# Designing a minibinder against a Bacteroides DUF4840 protein

The site on this DUF4840 domain-containing protein from Bacteroides poses a problem of mixed chemistry. Its strands and loops set acidic and basic side chains among tyrosines and small hydrophobic residues, so a binder must cover nonpolar surface while accommodating nearby charges. All structures and outcomes here are computed predictions, and none comes from an experiment.

Target sequence: MLLSLCCFMSCNKDEDLFSRDEIQRFLFNMKDDYYGTVEVICRKDSLTLDTLKTVARSRDSLMFIMPLEPIAKMVSDKSVAQRLCDIGEITVTAGYEFLNATGETYTNFRLYPEDAIIYGGLGAPPTIRIVFSSLYDGRYEYYNQKNYISFNIAPAELWVNGEKYETFQVPYADKIVYHFEGETK

Starting binder, 67 residues with two helices joined by a loop: MSEERRKELEEILKVIEKGLEAVQKLIGTSPTRPRDREGSKAQRHAYYAEYADLFDAYKEVMELLKQ

Predicted complex (target, then binder):
């Protein structure tokens, strides 16, 4: 749904960058499971978080696993931080906007992550919603008989029980950036 | 603080803000190239370091403006 809407909105610019057939070919070439790492950058500090099973899965959209502890460290309320740590990680889905391509071997794209929502329980932990920045590009490359993908994701806002609780995107900076890298087996 | 000093600090802040925006864009448009993972990582970390320095300067000027 979101990928189709994003592609439609992009195609409504002054001229279409790619035909529908070209877009389907990009999606087909990128269709894979990717294994690799996530590095989280919090201003001066960086963390490398290795995931040995799957870092991302591409189909018509991109699905990736995002650890929440780095966000929890940015939150002042102890109960909200503990909630994020208890959840641990979430799966996020993002639509593609294709920006540039070279034949069958290389594609640049922008991601449009859907809000990530973790519902609370009865009389229990709060509902969490994370809104993402959509300003970051990614890259797909076929090289040495493997598919490679890399992309950045930045949380922009944290919402707790329907109210905006924290803003991670200030007018001139993102306070936290996730850098994902993956390759096929 | 005098009005002249406040204006001077606000101009410095604008320069820092433009620097932060520029480095953020460099980070966001510099994906890893599989043919040179070490070079890509080194460049990205150089941008992270520059970003951190600019952000420290931003915080310092903001603190001065509160006085």
């Amino acid at each position: 749904m979101l990928l189709s809407l994003c592609c439609f909105m992009s195609c409504n610019k002054d001229e279409d960058l790619f035909s529908r057939d070209e877009i389907q070919r990009f999606l087909f070439n990128m269709k894979d499971d990717y294994y690799g790492t996530v590095e989280v950058i919090c201003r001066k500090d960086s963390l490398t978080l290795d995931t040995l099973k799957t870092v991302a899965r591409s189909r018509d959209s991109l699905m990736f696993i995002m650890p929440l502890e780095p966000i929890a460290k940015m939150v002042s309320d102890k109960s909200v931080a503990q909630r994020l740590c208890d959840i641990g990680e979430i799966t996020v889905t993002a639509g593609y906007e294709f920006l540039n391509a070279t034949g069958e071997t290389y594609t640049n794209f922008r991601l449009y992550p859907e809000d990530a929502i973790i519902y609370g329980g009865l009389g229990a932990p709060p509902t969490i919603r994370i809104v993402f920045s959509s300003l970051y590009d990614g890259r797909y490359e076929y090289y040495n008989q493997k598919n490679y993908i890399s992309f950045n994701i930045a949380p922009a806002e944290l919402w707790v029980n329907g109210e905006k609780y924290e803003t991670f995107q200030v007018p001139y900076a993102d306070k936290i950036v996730y850098h994902f890298e993956g390759e096929t087996k | 603080m005098s009005e002249e000093r406040r204006k001077e600090l606000e101009e410095i802040l604008k320069v820092i803000e433009k620097g932060l925006e520029a480095v953020q864009k460099l980070i966001g448009t510099s994906p890893t190239r599989p043919r040179d993972r070490e070079g890509s990582k080194a460049q990205r970390h150089a941008y992270y370091a520059e970003y951190a320095d600019l952000f420290d300067a931003y915080k310092e000027v903001m603190e001065l403006l509160k006085q």

Each variant is built on the best design so far, and every change is in the binder.

## Helix 1 and the connecting loop

With glutamine 24 changed to aspartate and lysine 25 to arginine, the predicted interaction gains greatly in strength over the start. Gln24 hydrogen-bonds to target Tyr136 and Asp174. Asp24 keeps the Tyr136 bond, rests against that residue and Val170, and forms a salt bridge with target Lys175. Position 25 makes no steady contact with either side chain, so the new charge pair is the likelier cause. Both changes are kept.

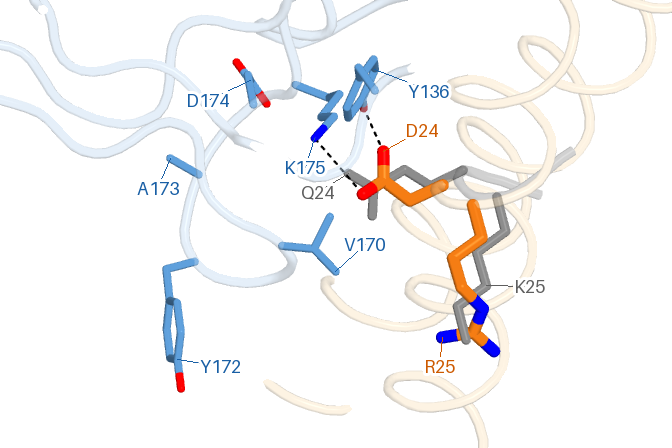
Glutamine 24 to aspartate and lysine 25 to arginine, with old side chains gray, new ones orange, and target residues including Tyr136 and Lys175 blue. The close-ups each come from a single predicted structure, whose polar contacts are dashed; the text counts only contacts that most of the models share.

The variant changing glycine 28 to valine and arginine 35 to phenylalanine is expected to bind far less avidly than the best design so far, and is dropped. Val28 touches target Tyr136, but the glycine's backbone hydrogen bond to target Asp137 disappears, as does binder Asp24's hold on Tyr136. Phe35 forfeits a salt bridge to target Glu141. Either change could be responsible.

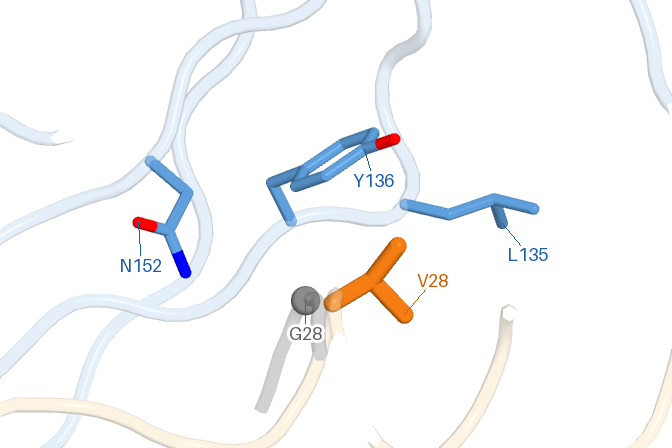
Glycine 28 to valine, near target Leu135, Tyr136 and Asn152.

## Both helices against the strands

Changing tyrosine 48 to methionine would seem to leave predicted affinity higher, and the change is carried forward. On helix 2, Tyr48 lies against target Ile41, while Met48 also reaches Lys175 and Val177. A flexible nonpolar chain probably fits this patch better than a rigid ring.

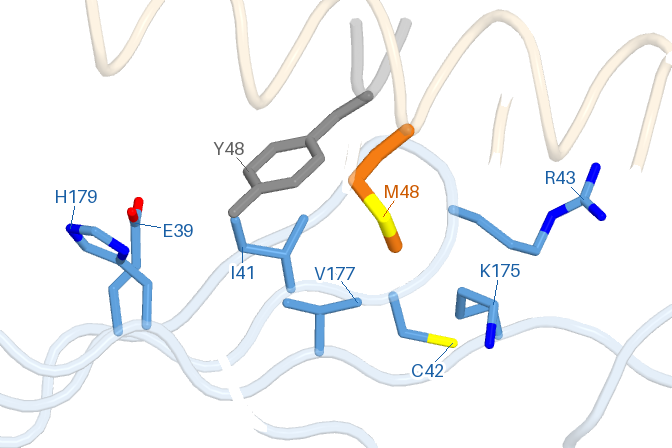
Tyrosine 48 to methionine, near target Ile41, Lys175 and Val177.

Changing glycine 28 to tryptophan and lysine 41 to arginine costs the modelled interaction much of its strength, so neither is kept. Binder Arg41 preserves the lysine's salt bridge to target Glu39. Trp28 meets target Tyr136 and Ala154 but loses the Asp137 backbone bond, and its neighbours lose hydrogen bonds to target Tyr136 and Asn152. As with valine, a side chain here appears to disrupt the close approach that glycine allows.

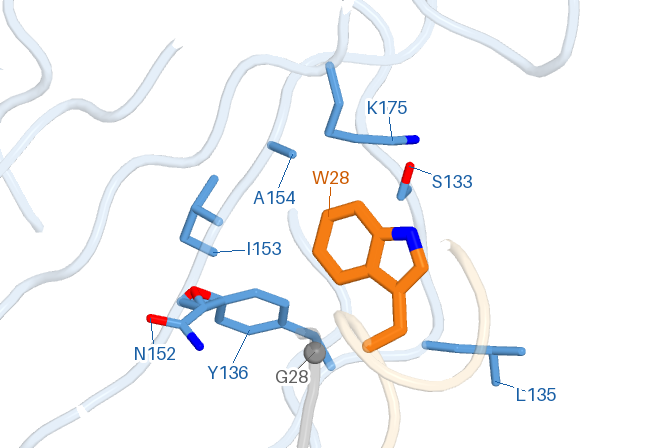
Glycine 28 to tryptophan, near target Tyr136, Asn152 and Ala154.

## Helix 2 and neighbouring contacts

The tyrosine 51 to leucine variant is predicted to bind about as well as the best design so far, and Tyr51 stays. Leucine retains the contact with target Lys175 and adds Val170, while binder Met48 trades target Lys175 for Cys42. The packing seems merely redistributed.

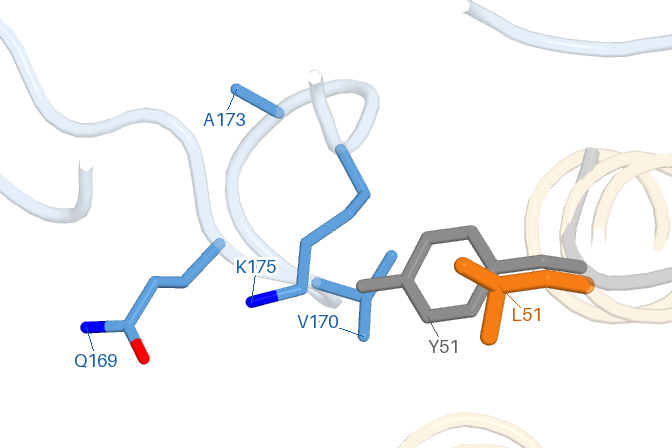
Tyrosine 51 to leucine, near target Val170 and Lys175.

Changing arginine 33 to methionine and alanine 52 to arginine leaves computed affinity lower, and the pair is set aside. Position 33 still touches target Arg139, and position 52 target Arg43, but target Lys44 loses its contact with binder Ala49 and its salt bridge with binder Asp53. An added positive charge beside two basic residues may be the cause, though it is not tested alone.

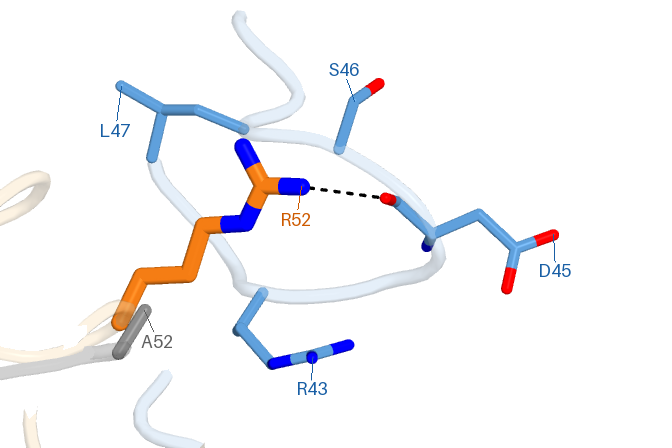
Alanine 52 to arginine, near target Arg43, Asp45 and Ser46.

With isoleucine 27 changed to asparagine and arginine 44 to leucine, the predicted interaction loses strength, and both are discarded. Asn27 keeps the backbone hydrogen bond to target Asn152 but gives up isoleucine's nonpolar contacts with Tyr136 and Val177. Binder Leu44 sits against target Ile41, Val177 and His179, yet cannot reproduce arginine's salt bridge to Glu39 or hydrogen bond to His179. Binder Thr32 also loses hydrogen bonds.

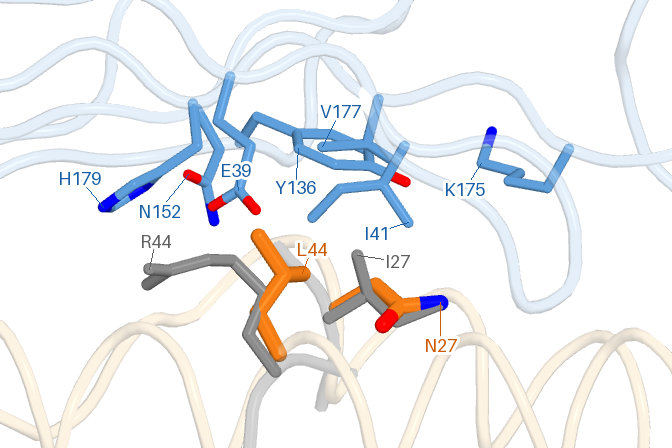
Arginine 44 to leucine and isoleucine 27 to asparagine, near target Glu39, Tyr136, Val177 and His179.

The variant changing arginine 25 to tryptophan and alanine 49 to serine is expected to bind much as the best design so far does, and is not adopted. Neither side chain at position 25 engages the target steadily, and serine, nearly as small as alanine, keeps the contact with target Lys44.

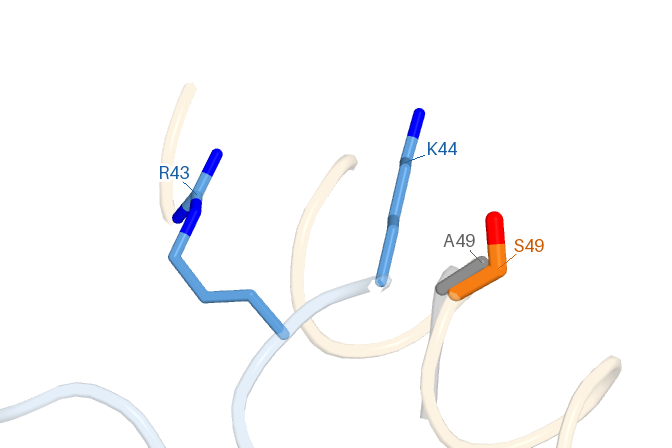
Alanine 49 to serine, near target Arg43 and Lys44.

## Around the target loop from Val170 to Lys175

Changing phenylalanine 55 to lysine would seem to leave predicted affinity about where it was, so Phe55 remains. Its ring covers target Pro171, Ala173 and Asp174. Lysine still touches Pro171 and hydrogen-bonds to the Ala173 backbone, which may offset the lost packing.

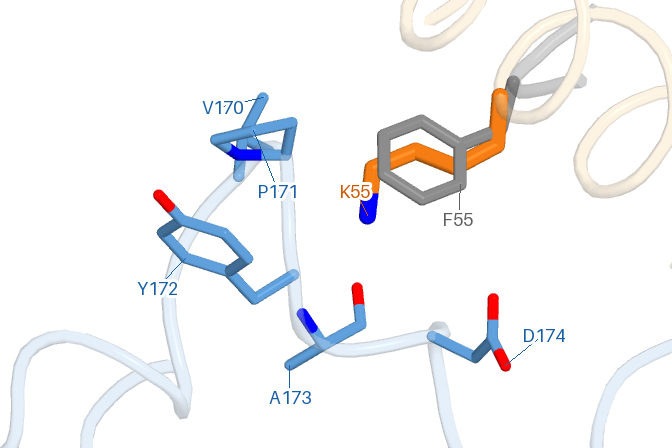
Phenylalanine 55 to lysine, near target Pro171, Ala173 and Asp174.

When aspartate 24 is changed to leucine and arginine 33 to aspartate, the modelled interaction weakens, and neither is retained. Leu24 still touches target Lys175, but without aspartate's salt bridge or its hydrogen bond to Tyr136. Asp33 gains a salt bridge with target Arg139 while approaching the like charge of Glu141. That new pair apparently fails to compensate.

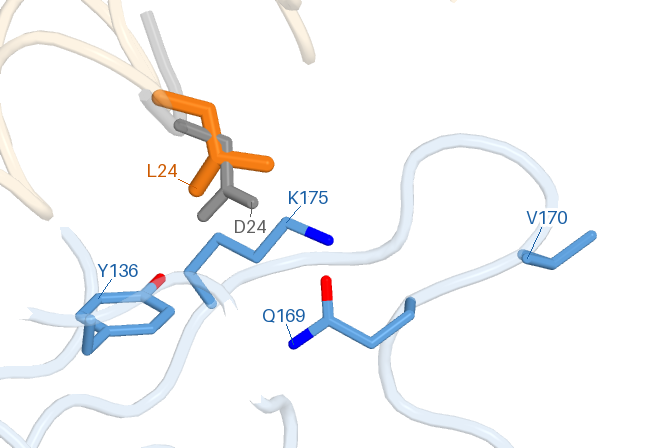
Aspartate 24 to leucine, near target Tyr136, Val170 and Lys175.

The variant changing glutamate 21 to tyrosine and threonine 29 to alanine is predicted to bind more avidly, and becomes the best design so far. Glu21 on helix 1 has no steady partner, whereas Tyr21 lies against target Val170 and Pro171, a nonpolar surface suited to an aromatic ring. Position 29 only grazes target Asp137 either way, making the tyrosine the more plausible contributor.

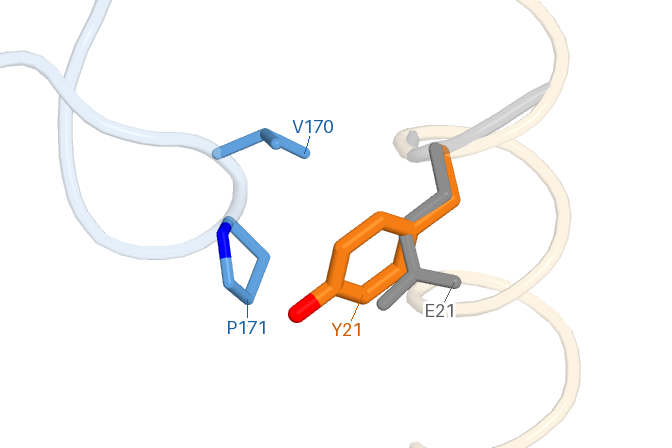
Glutamate 21 to tyrosine, near target Val170 and Pro171.

Changing aspartate 24 to tryptophan and histidine 45 to phenylalanine leaves predicted affinity far lower, and the variant is dropped. It cannot be placed reliably on the target, so no new contacts explain the result. The changes remove the groups that bond Asp24 to target Tyr136 and Lys175, and His45 to target Glu39, and either loss may matter.

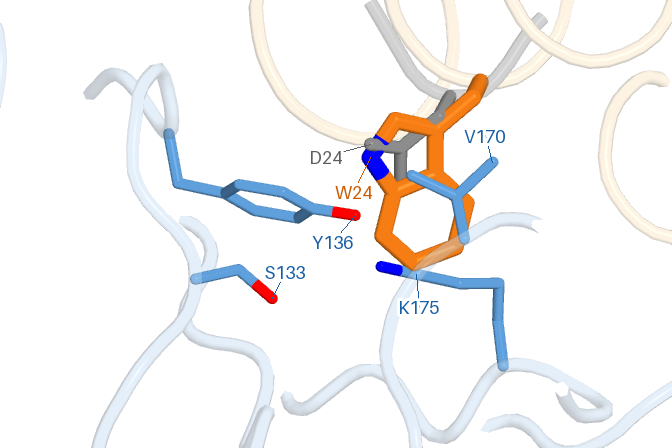
Aspartate 24 to tryptophan, overlaid on the earlier design's pose near target Tyr136, Val170 and Lys175.

With tyrosine 51 changed to phenylalanine, the computed interaction roughly keeps its strength, and Tyr51 again stays. The ring still contacts target Val170, Asp174 and Lys175. The hydrogen bond to the Ala173 backbone goes with the hydroxyl, and apparently contributes little.

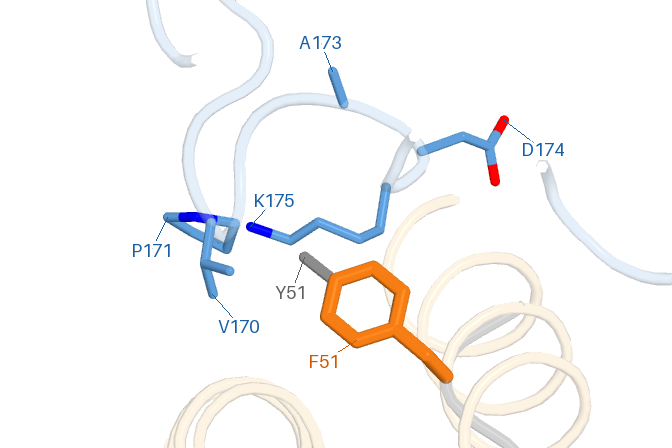
Tyrosine 51 to phenylalanine, near target Val170, Ala173, Asp174 and Lys175.

## Charge pairs on the binder's loop and helix 2

The variant changing arginine 35 to serine and aspartate 53 to glutamate is expected to bind about like the best design so far, and is not carried forward. Glu53 preserves the salt bridge to target Lys44. Ser35 still touches target Tyr143 but loses the bridge to Glu141, which suggests that this pair is dispensable and points to Val28 in the earlier variant containing Phe35.

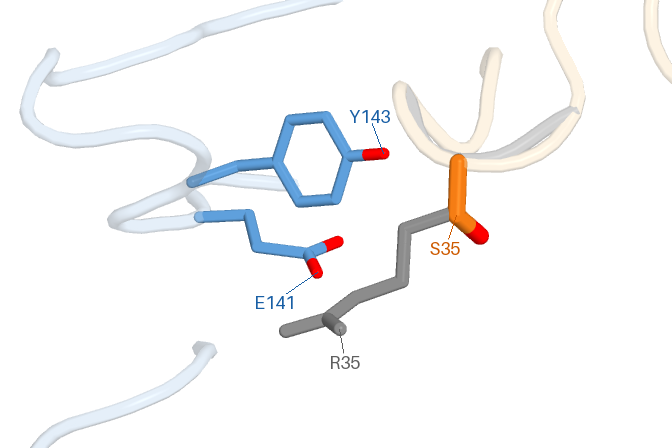
Arginine 35 to serine, near target Glu141 and Tyr143.

Changing alanine 52 to lysine and aspartate 56 to asparagine leaves modelled affinity far lower, and both are rejected. Lys52 keeps alanine's contact with target Arg43 and adds Ser46, while Asn56 loses aspartate's salt bridge to Arg43. Adding a positive charge and removing a negative one probably both work against this basic patch.

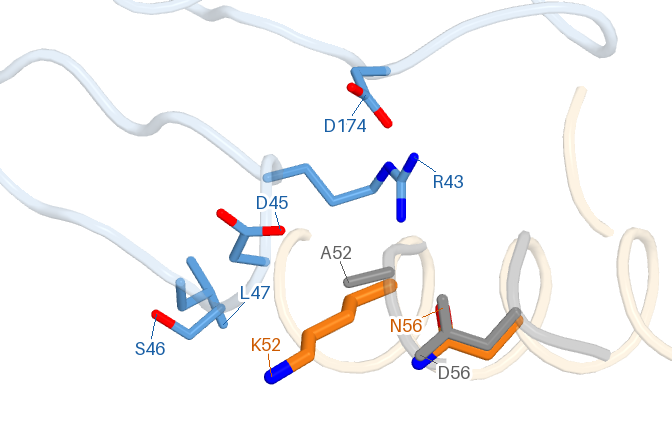
Alanine 52 to lysine and aspartate 56 to asparagine, near target Arg43 and Ser46.

## The whole interface

The best design overall carries Tyr21, Asp24, Arg25, Ala29 and Met48, and is predicted to bind far more strongly than the start.

Final sequence: MSEERRKELEEILKVIEKGLYAVDRLIGASPTRPRDREGSKAQRHAYMAEYADLFDAYKEVMELLKQ

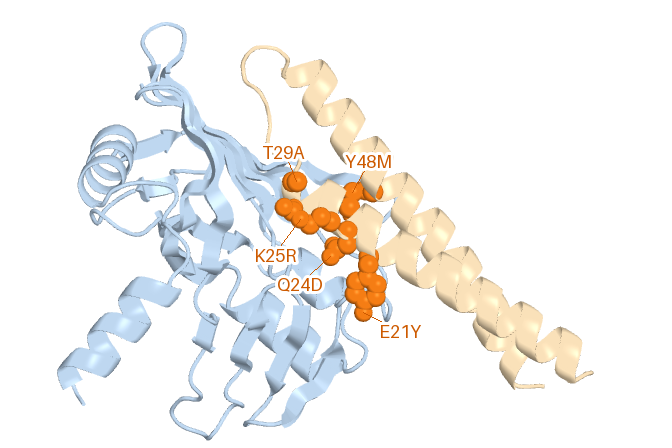
The final complex, with the target pale blue, the binder pale orange, and side chains that differ from the start as orange spheres.

On helix 1, the predictions favor an aromatic ring at 21 against target Val170 and Pro171, aspartate at 24 for Tyr136 and Lys175, a hydrophobic residue at 27, and glycine at 28 against the Asp137 backbone. On helix 2, they favor arginine at 44 by target His179, methionine at 48 over Ile41 and Val177, alanine at 52, and acidic residues at 53 and 56 facing target Lys44 and Arg43. Of these preferences, only Met48 is isolated by a single change.

Binder positions 25, 35, 49, 51 and 55 appear to allow some variation. The predictions argue against bulk at 28, hydrophobic replacements at 24 or 44, positive charge at 52, and possibly replacing Arg33.